# Substitutions in a minibinder against ribonuclease VapC

The target is the bacterial ribonuclease VapC.

Target sequence: MNMAAILDTSFLIATFNNKDKNHASVIKVARELNESLVLPISVLPEVCYLIASRMGHFYMRRFLTQLAASNTILEAITLTDLQRVAEILEEYADSQLDFVDATIVAIAERLNINKVLTLDRRDFSIIRPRHCSYFDILP

Starting binder: SKNFTVESVGLYILDVNFNYIFNDETEEVLKKMKAQLEEALAWLEEQPETEEVKEIKKEGEELLAEVKKAL

Computed backbone of the complex, before any changes:
Amino acid sequence: MNMAAILDTSFLIATFNNKDKNHASVIKVARELNESLVLPISVLPEVCYLIASRMGHFYMRRFLTQLAASNTILEAITLTDLQRVAEILEEYADSQLDFVDATIVAIAERLNINKVLTLDRRDFSIIRPRHCSYFDILP
Amino acid sequence: SKNFTVESVGLYILDVNFNYIFNDETEEVLKKMKAQLEEALAWLEEQPETEEVKEIKKEGEELLAEVKKAL
Repeated sequence: MNMAAILDTSFLIATFNNKDKNHASVIKVARELNESLVLPISVLPEVCYLIASRMGHFYMRRFLTQLAASNTILEAITLTDLQRVAEILEEYADSQLDFVDATIVAIAERLNINKVLTLDRRDFSIIRPRHCSYFDILP
Repeated sequence: SKNFTVESVGLYILDVNFNYIFNDETEEVLKKMKAQLEEALAWLEEQPETEEVKEIKKEGEELLAEVKKAL
């Protein structure tokens, strides 16, 4: 049975940036995963902006070259997803949940994915998605 | 020389980490990764033990162990 895991910005940054203080912990988790890795398209602009800002334009280009050659599943956002995103953002209006976080929730519900790869455990631990009791958050 | 610096070895290990995580690894690819990691780590062993070198060495050795286990 193939399982999947959804990549969030913070996890992907820490995987790619060996000077990130969380690099060792996310690498350990990532190396042990057997799941297909799903990257919501909404995450990609955030990751690219932060890699360029923190590491430089060369590293952003290198990241994109490697990602494009990888087996990572790049998942689009549908209009139905946007409707669900708006509902999620309203439901969690009192939290710090942003657009990208809400797209992860919506895509996870649509694809029946329980596992979220993020350093933002606090943000995702409070979410009760429709398809499972709670997210399995790694690390 | 044209080969290694501490920076280029760090970049190389970063690339191997990414490929190992985000790609399906065939036996051929894993053998290539193993040989390249062994070469890079051997060179790194000859360098002064700065904190940067220690960190890169640790990451490379852990990755090499994972690659060997997968073979």

All structures are predicted, and each effect comes from comparing computed interfaces, with nothing measured.

## The first helix and the loop beyond it

Step 1 makes L11A and F22E in the binder's first helix. The starting design cannot be placed reliably on the target, so neither old residue has known contacts. Predicted affinity decreases. The variant is no easier to place, so contacts offer no explanation, and the starting design remains the parent sequence.

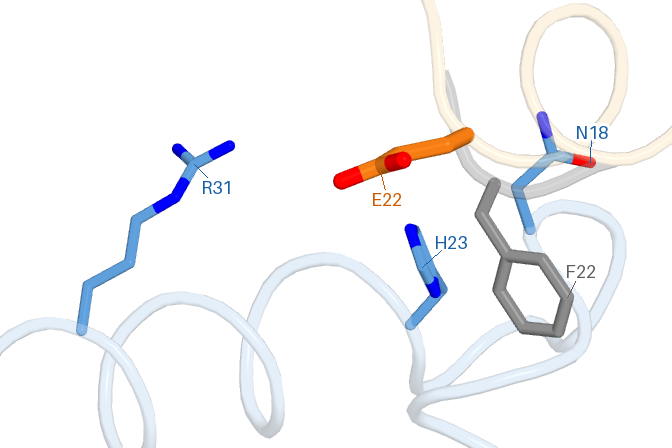
F22E, with the old binder laid onto the new pose, shows the old side chain in gray, the new one in orange and target Asn18, His23 and Arg31 in blue. Throughout, dashed lines are the polar contacts of just the one model drawn; only those that persist from model to model count as bonds in the text.

Step 2 makes E25R in the loop and E62S in the third helix, again with no reliable prior contacts. The variant is a far better predicted binder and becomes the parent sequence. It has a defined pose, in which Arg25 hydrogen-bonds to target Asn34 and the Leu33 backbone, and Ser62 to target Arg31. These bonds may fix the binder's position, though neither substitution can be credited alone.

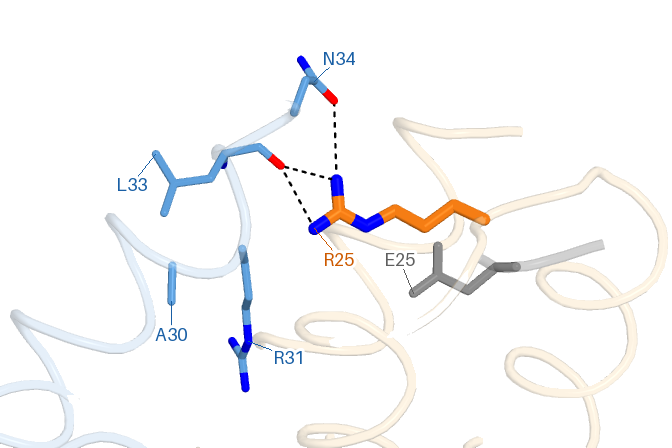
E25R is shown with target Ala30, Arg31, Leu33 and Asn34.

## Around target Arg31 and Phe16

Step 3 tries S62L and L63F. Binder Ser62 hydrogen-bonds to target Arg31, and Leu63 rests against the same arginine. Predicted binding is reduced, and neither substitution is kept. Phe63 still meets the arginine, but Leu62 finds no lasting partner and binder Glu59 loses its salt bridge there. Losing polar partners for the guanidinium group is a plausible cost.

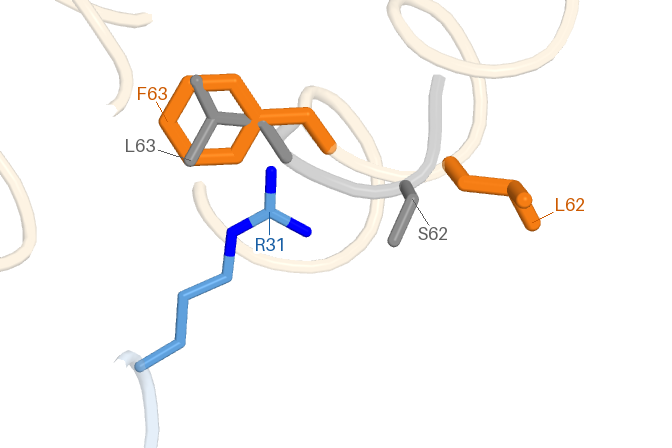
S62L and L63F are shown with target Arg31.

Step 4 combines D15W and F18L. Asp15 forms a salt bridge with target Arg62 and a hydrogen bond with Gln66, while Phe18 lies against target Phe16, Phe63, Gln66 and Leu67. Predicted affinity decreases sharply, so the parent sequence stands. Trp15 touches the same partners without the polar bonds. Leu18 gains target Thr15 but misses Phe63 and Leu67, and binder Leu11 and Phe22 also lose contacts. Both charge pairing and hydrophobic fit probably suffer.

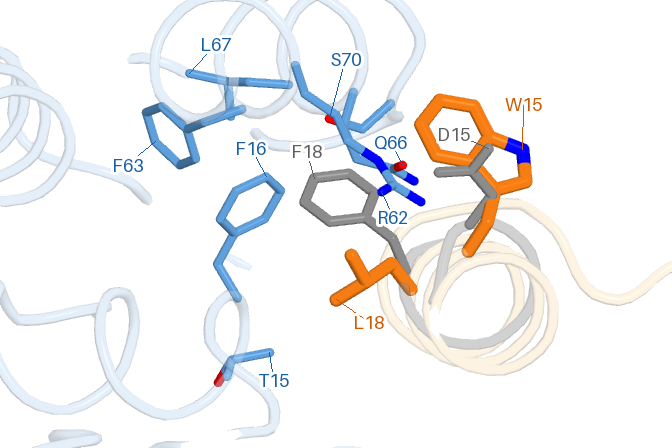
D15W and F18L appear among target Phe16, Arg62, Phe63, Gln66 and Leu67.

Step 5 makes N23Q and E59L. Asn23 touches target Ser70 and bonds to the Asn71 backbone; Glu59 hydrogen-bonds to target His23 and pairs with Arg31. This is a much poorer predicted binder and is set aside. Both new side chains only graze the target, and binder Arg25 loses its bond to target Asn34. Leucine cannot replace a carboxylate's bonds, and glutamine's extra methylene may misplace its amide.

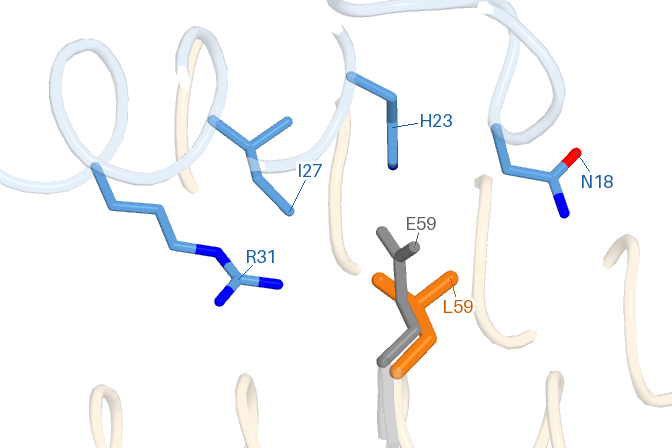
E59L is shown with target Asn18, His23, Ile27 and Arg31.

## The first helix, from target Ile27 to Arg62

Step 6 introduces L14Q and N17Q. Leu14 leans on target Asn18, and Asn17 hydrogen-bonds to target Arg31. Predicted binding is improved, and both are carried forward. Gln17 keeps the bond and also reaches target Ile27, while Gln14 only brushes target Asn18 and Gln66; binder Glu59 loses its salt bridge. The longer reach at 17 or a polar group at 14 could help, but their effects are not separated.

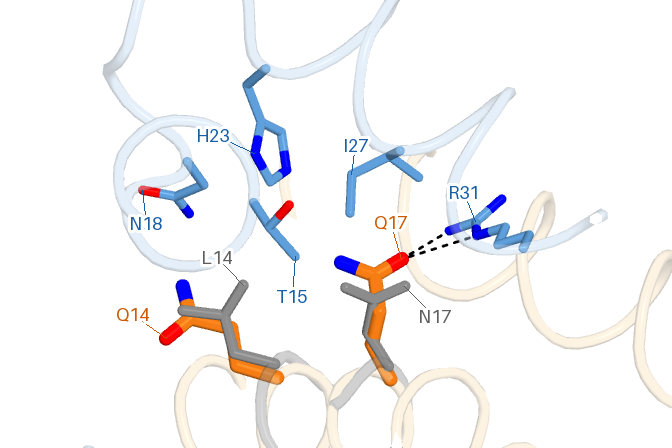
L14Q and N17Q appear with target Thr15, Asn18, His23, Ile27 and Arg31.

Step 7 tries L11G and Q17E. Leu11 sits against target Phe58, Tyr59 and Arg62, and Gln17 meets target Ile27 and Arg31. There is a large decrease in predicted affinity, and the pair is dropped. Glu17 gains a salt bridge to target Arg31, but Gly11 retains only a backbone bond to target Arg62. Glycine removes hydrophobic contact and tends to destabilize helices, which may outweigh the new charge pair.

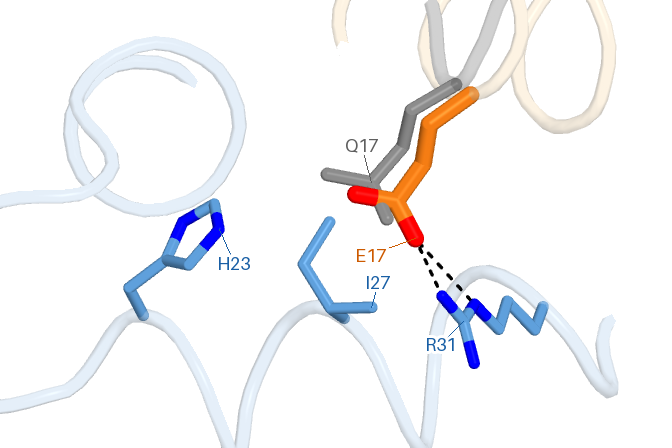
Q17E is shown with target His23, Ile27 and Arg31.

Step 8 replaces the same two residues, with the same initial contacts, by L11E and Q17V. Predicted binding is greatly reduced, leaving the parent sequence in place. Glu11 hydrogen-bonds to target Tyr59 and forms a salt bridge with Arg62 but leaves Phe58. Val17 touches target Ile27 without bonding to Arg31. New polar bonds apparently do not repay the lost aromatic contact, the lost amide, or both.

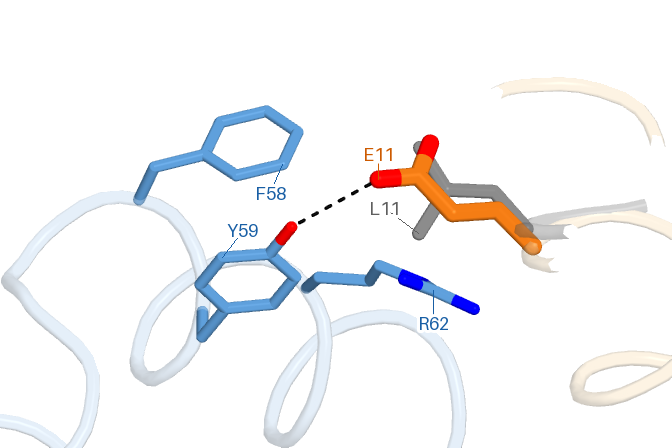
L11E is shown with target Phe58, Tyr59 and Arg62.

## The first and third helices

Step 9 makes E7Y and S62W. Glu7 has no consistent partner, and Ser62 bonds to target Arg31. The result is a poorer predicted binder, which is not retained. Tyr7 hydrogen-bonds to target Tyr59, which loses its contact with binder Leu11. Trp62 spreads over target Ala24, Ile27, Lys28 and Arg31 without serine's hydrogen bond. The added surface seems worth less than the interactions it displaces.

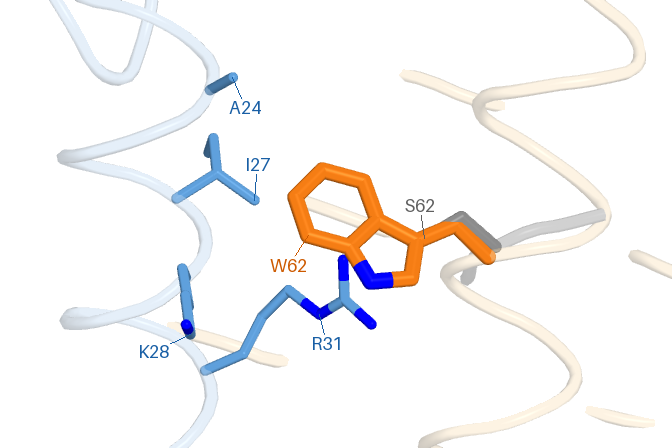
S62W appears beside target Ala24, Ile27, Lys28 and Arg31.

Step 10 pairs F18Y with E66D. Phe18 contacts target Phe16, Phe63, Gln66 and Leu67, and Glu66 lies along target Arg31. Predicted binding is essentially unchanged, and the parent sequence stays. Tyr18 gives up target Phe63 and Leu67 but gains Thr15 and a bond to the Phe16 backbone. Asp66 forms a salt bridge with target Arg31, while binder Leu11 and Glu59 each shed a contact. Gains and losses may roughly cancel.

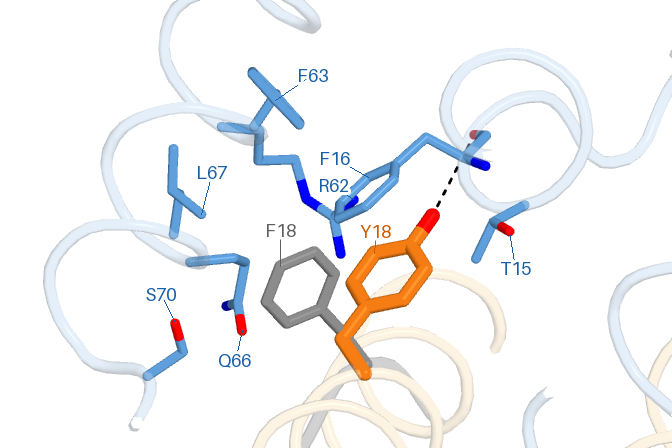
F18Y is shown among target Thr15, Phe16, Phe63, Gln66 and Leu67.

## The target loops at Asn34 and Asn71

Step 11 combines Q17V and R25Y. Gln17 touches target Ile27 and bonds to Arg31; Arg25 bonds to target Asn34 and the Leu33 backbone. Predicted affinity decreases steeply, and both are discarded. The binder can no longer be placed with confidence, so its new contacts are unknown. The original hydrogen bonds may help hold the pose.

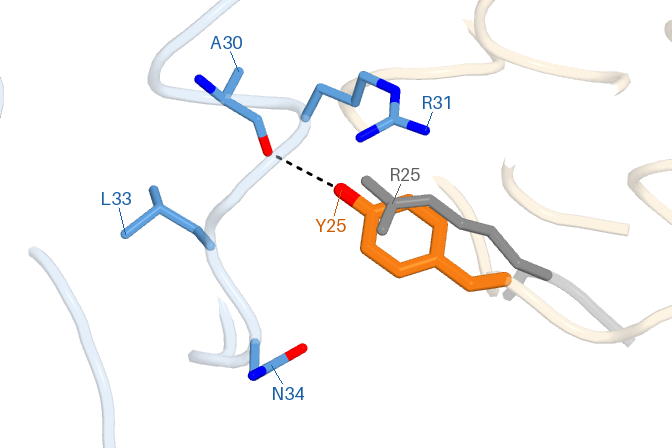
R25Y is shown with target Ala30, Arg31, Leu33 and Asn34.

Step 12 tries F22Q and N23Y. Phe22 nestles among target Leu7, Leu12, Thr15 and Leu37, and Asn23 meets target Ser70 and Asn71. The variant is a far poorer predicted binder and is not kept. Gln22 preserves a backbone bond to target Asn71 but leaves the leucines for Ser70 and Thr72. Tyr23 bonds to the backbone of target Ala69 instead of Asn71. Vacating the hydrophobic patch is a likely cost, although the loop's bonds also shift.

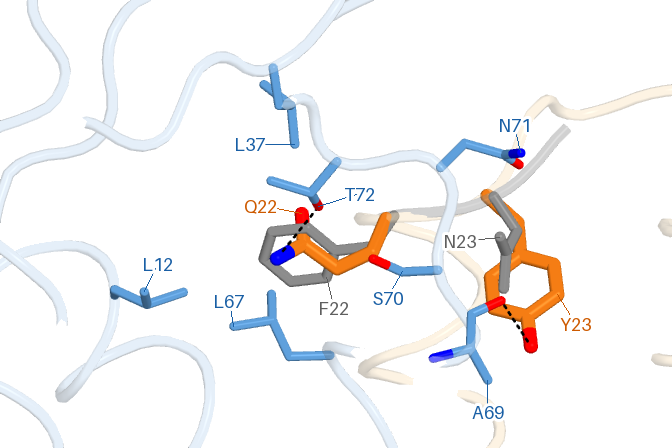
F22Q and N23Y appear with target Leu12, Leu37, Ala69, Ser70, Asn71 and Thr72.

## Target Arg31 and the hydrophobic patches

Step 13 makes Q17N and E66S. Gln17 contacts target Ile27 and Arg31, and Glu66 rests on that arginine. Predicted affinity increases, giving a new parent sequence. Asn17, the starting residue, keeps the arginine bond but leaves target Ile27, and Ser66 hardly reaches the target. Binder Glu59 regains its salt bridge and Gln14 bonds to target Gln66, while binder Asp15 loses its salt bridge. Shorter side chains may let Glu59 approach the arginine more easily.

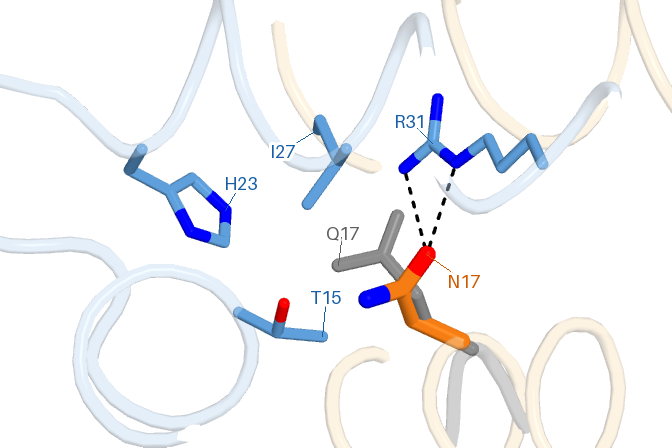
Q17N is shown with target Thr15, His23, Ile27 and Arg31.

Step 14 introduces F18H and F22V. Phe18 covers the patch around target Phe16, Phe63 and Leu67, and Phe22 the one around target Leu7, Leu12 and Leu37. Predicted binding is strongly reduced, so the phenylalanines stay. His18 touches only target Gln66, and Val22 only target Ser70. Binder Leu11 also leaves its aromatic partners. Smaller or more polar residues probably cannot fill these patches.

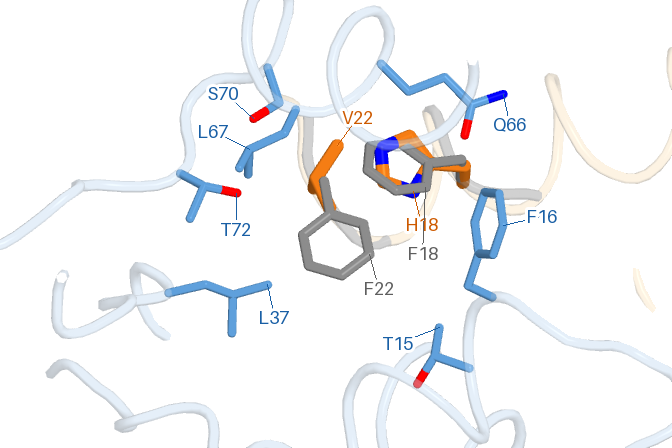
F18H and F22V appear among target Phe16, Leu37, Gln66, Leu67 and Ser70.

Step 15 tries E7L and E59W. Glu7 has no regular contact, whereas Glu59 bonds to target His23 and pairs with Arg31. Predicted affinity decreases markedly, and neither is retained. Leu7 merely skims target Tyr59. Trp59 touches target Asn18 and still bonds to His23, but cannot form the salt bridge, suggesting that the lost charge or added bulk matters.

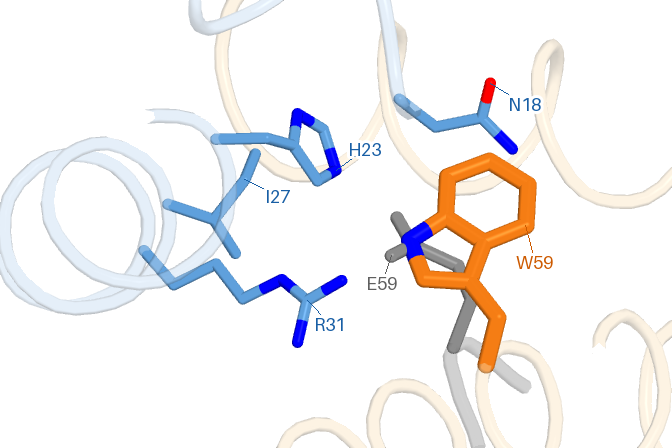
E59W is shown with target Asn18, His23, Ile27 and Arg31.

Step 16 makes I21Y and N23F. Ile21 fits against target Ala30 and Arg31, and Asn23 touches target Ser70 and bonds to the Asn71 backbone. A much poorer predicted binder results, and the parent sequence stands. With no dependable pose, crowding by the rings and loss of the amide's bond remain only possible causes.

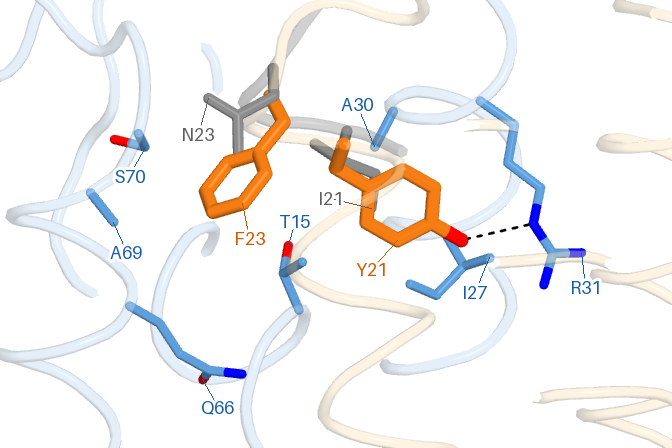
I21Y and N23F appear with target Ile27, Ala30, Arg31, Ala69 and Ser70.

## The whole interface

The best variant is that of step 13, a far better predicted binder than the start, from which it differs by L14Q, E25R, E62S and E66S.

Final binder: SKNFTVESVGLYIQDVNFNYIFNDRTEEVLKKMKAQLEEALAWLEEQPETEEVKEIKKEGESLLASVKKAL

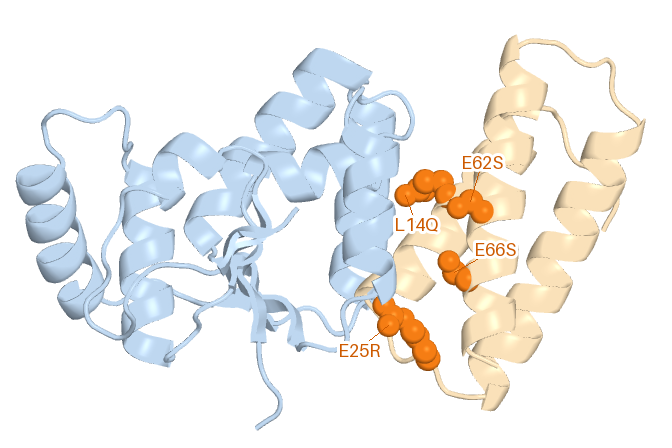
The final complex shows the target in pale blue, the binder in pale orange and the side chains that differ from the start as orange spheres.

Because substitutions come in pairs, preferences at single positions are inferences. The predictions favor a hydrophobic face on the binder's first helix: Leu11 against target Phe58 and Tyr59, an aromatic ring at 18 beside target Phe16, Ile21 against target Ala30, and Phe22 among target Leu7, Leu12 and Leu37. Tyrosine appears tolerable at 18.

Around that face they favor polar side chains of suitable length. Binder Gln14 and Asp15 bond to target Gln66, binder Asn23 and Asp24 to target Asn71, and binder Arg25 to the backbone of target Leu33. Target Arg31 is best served by a short amide at binder position 17, a carboxylate at 59 and a small hydroxyl at 62.

The predictions disfavor shrinking or charging the hydrophobic residues, and replacing the polar partners with hydrophobic or bulky aromatic side chains, even when these touch more of the target.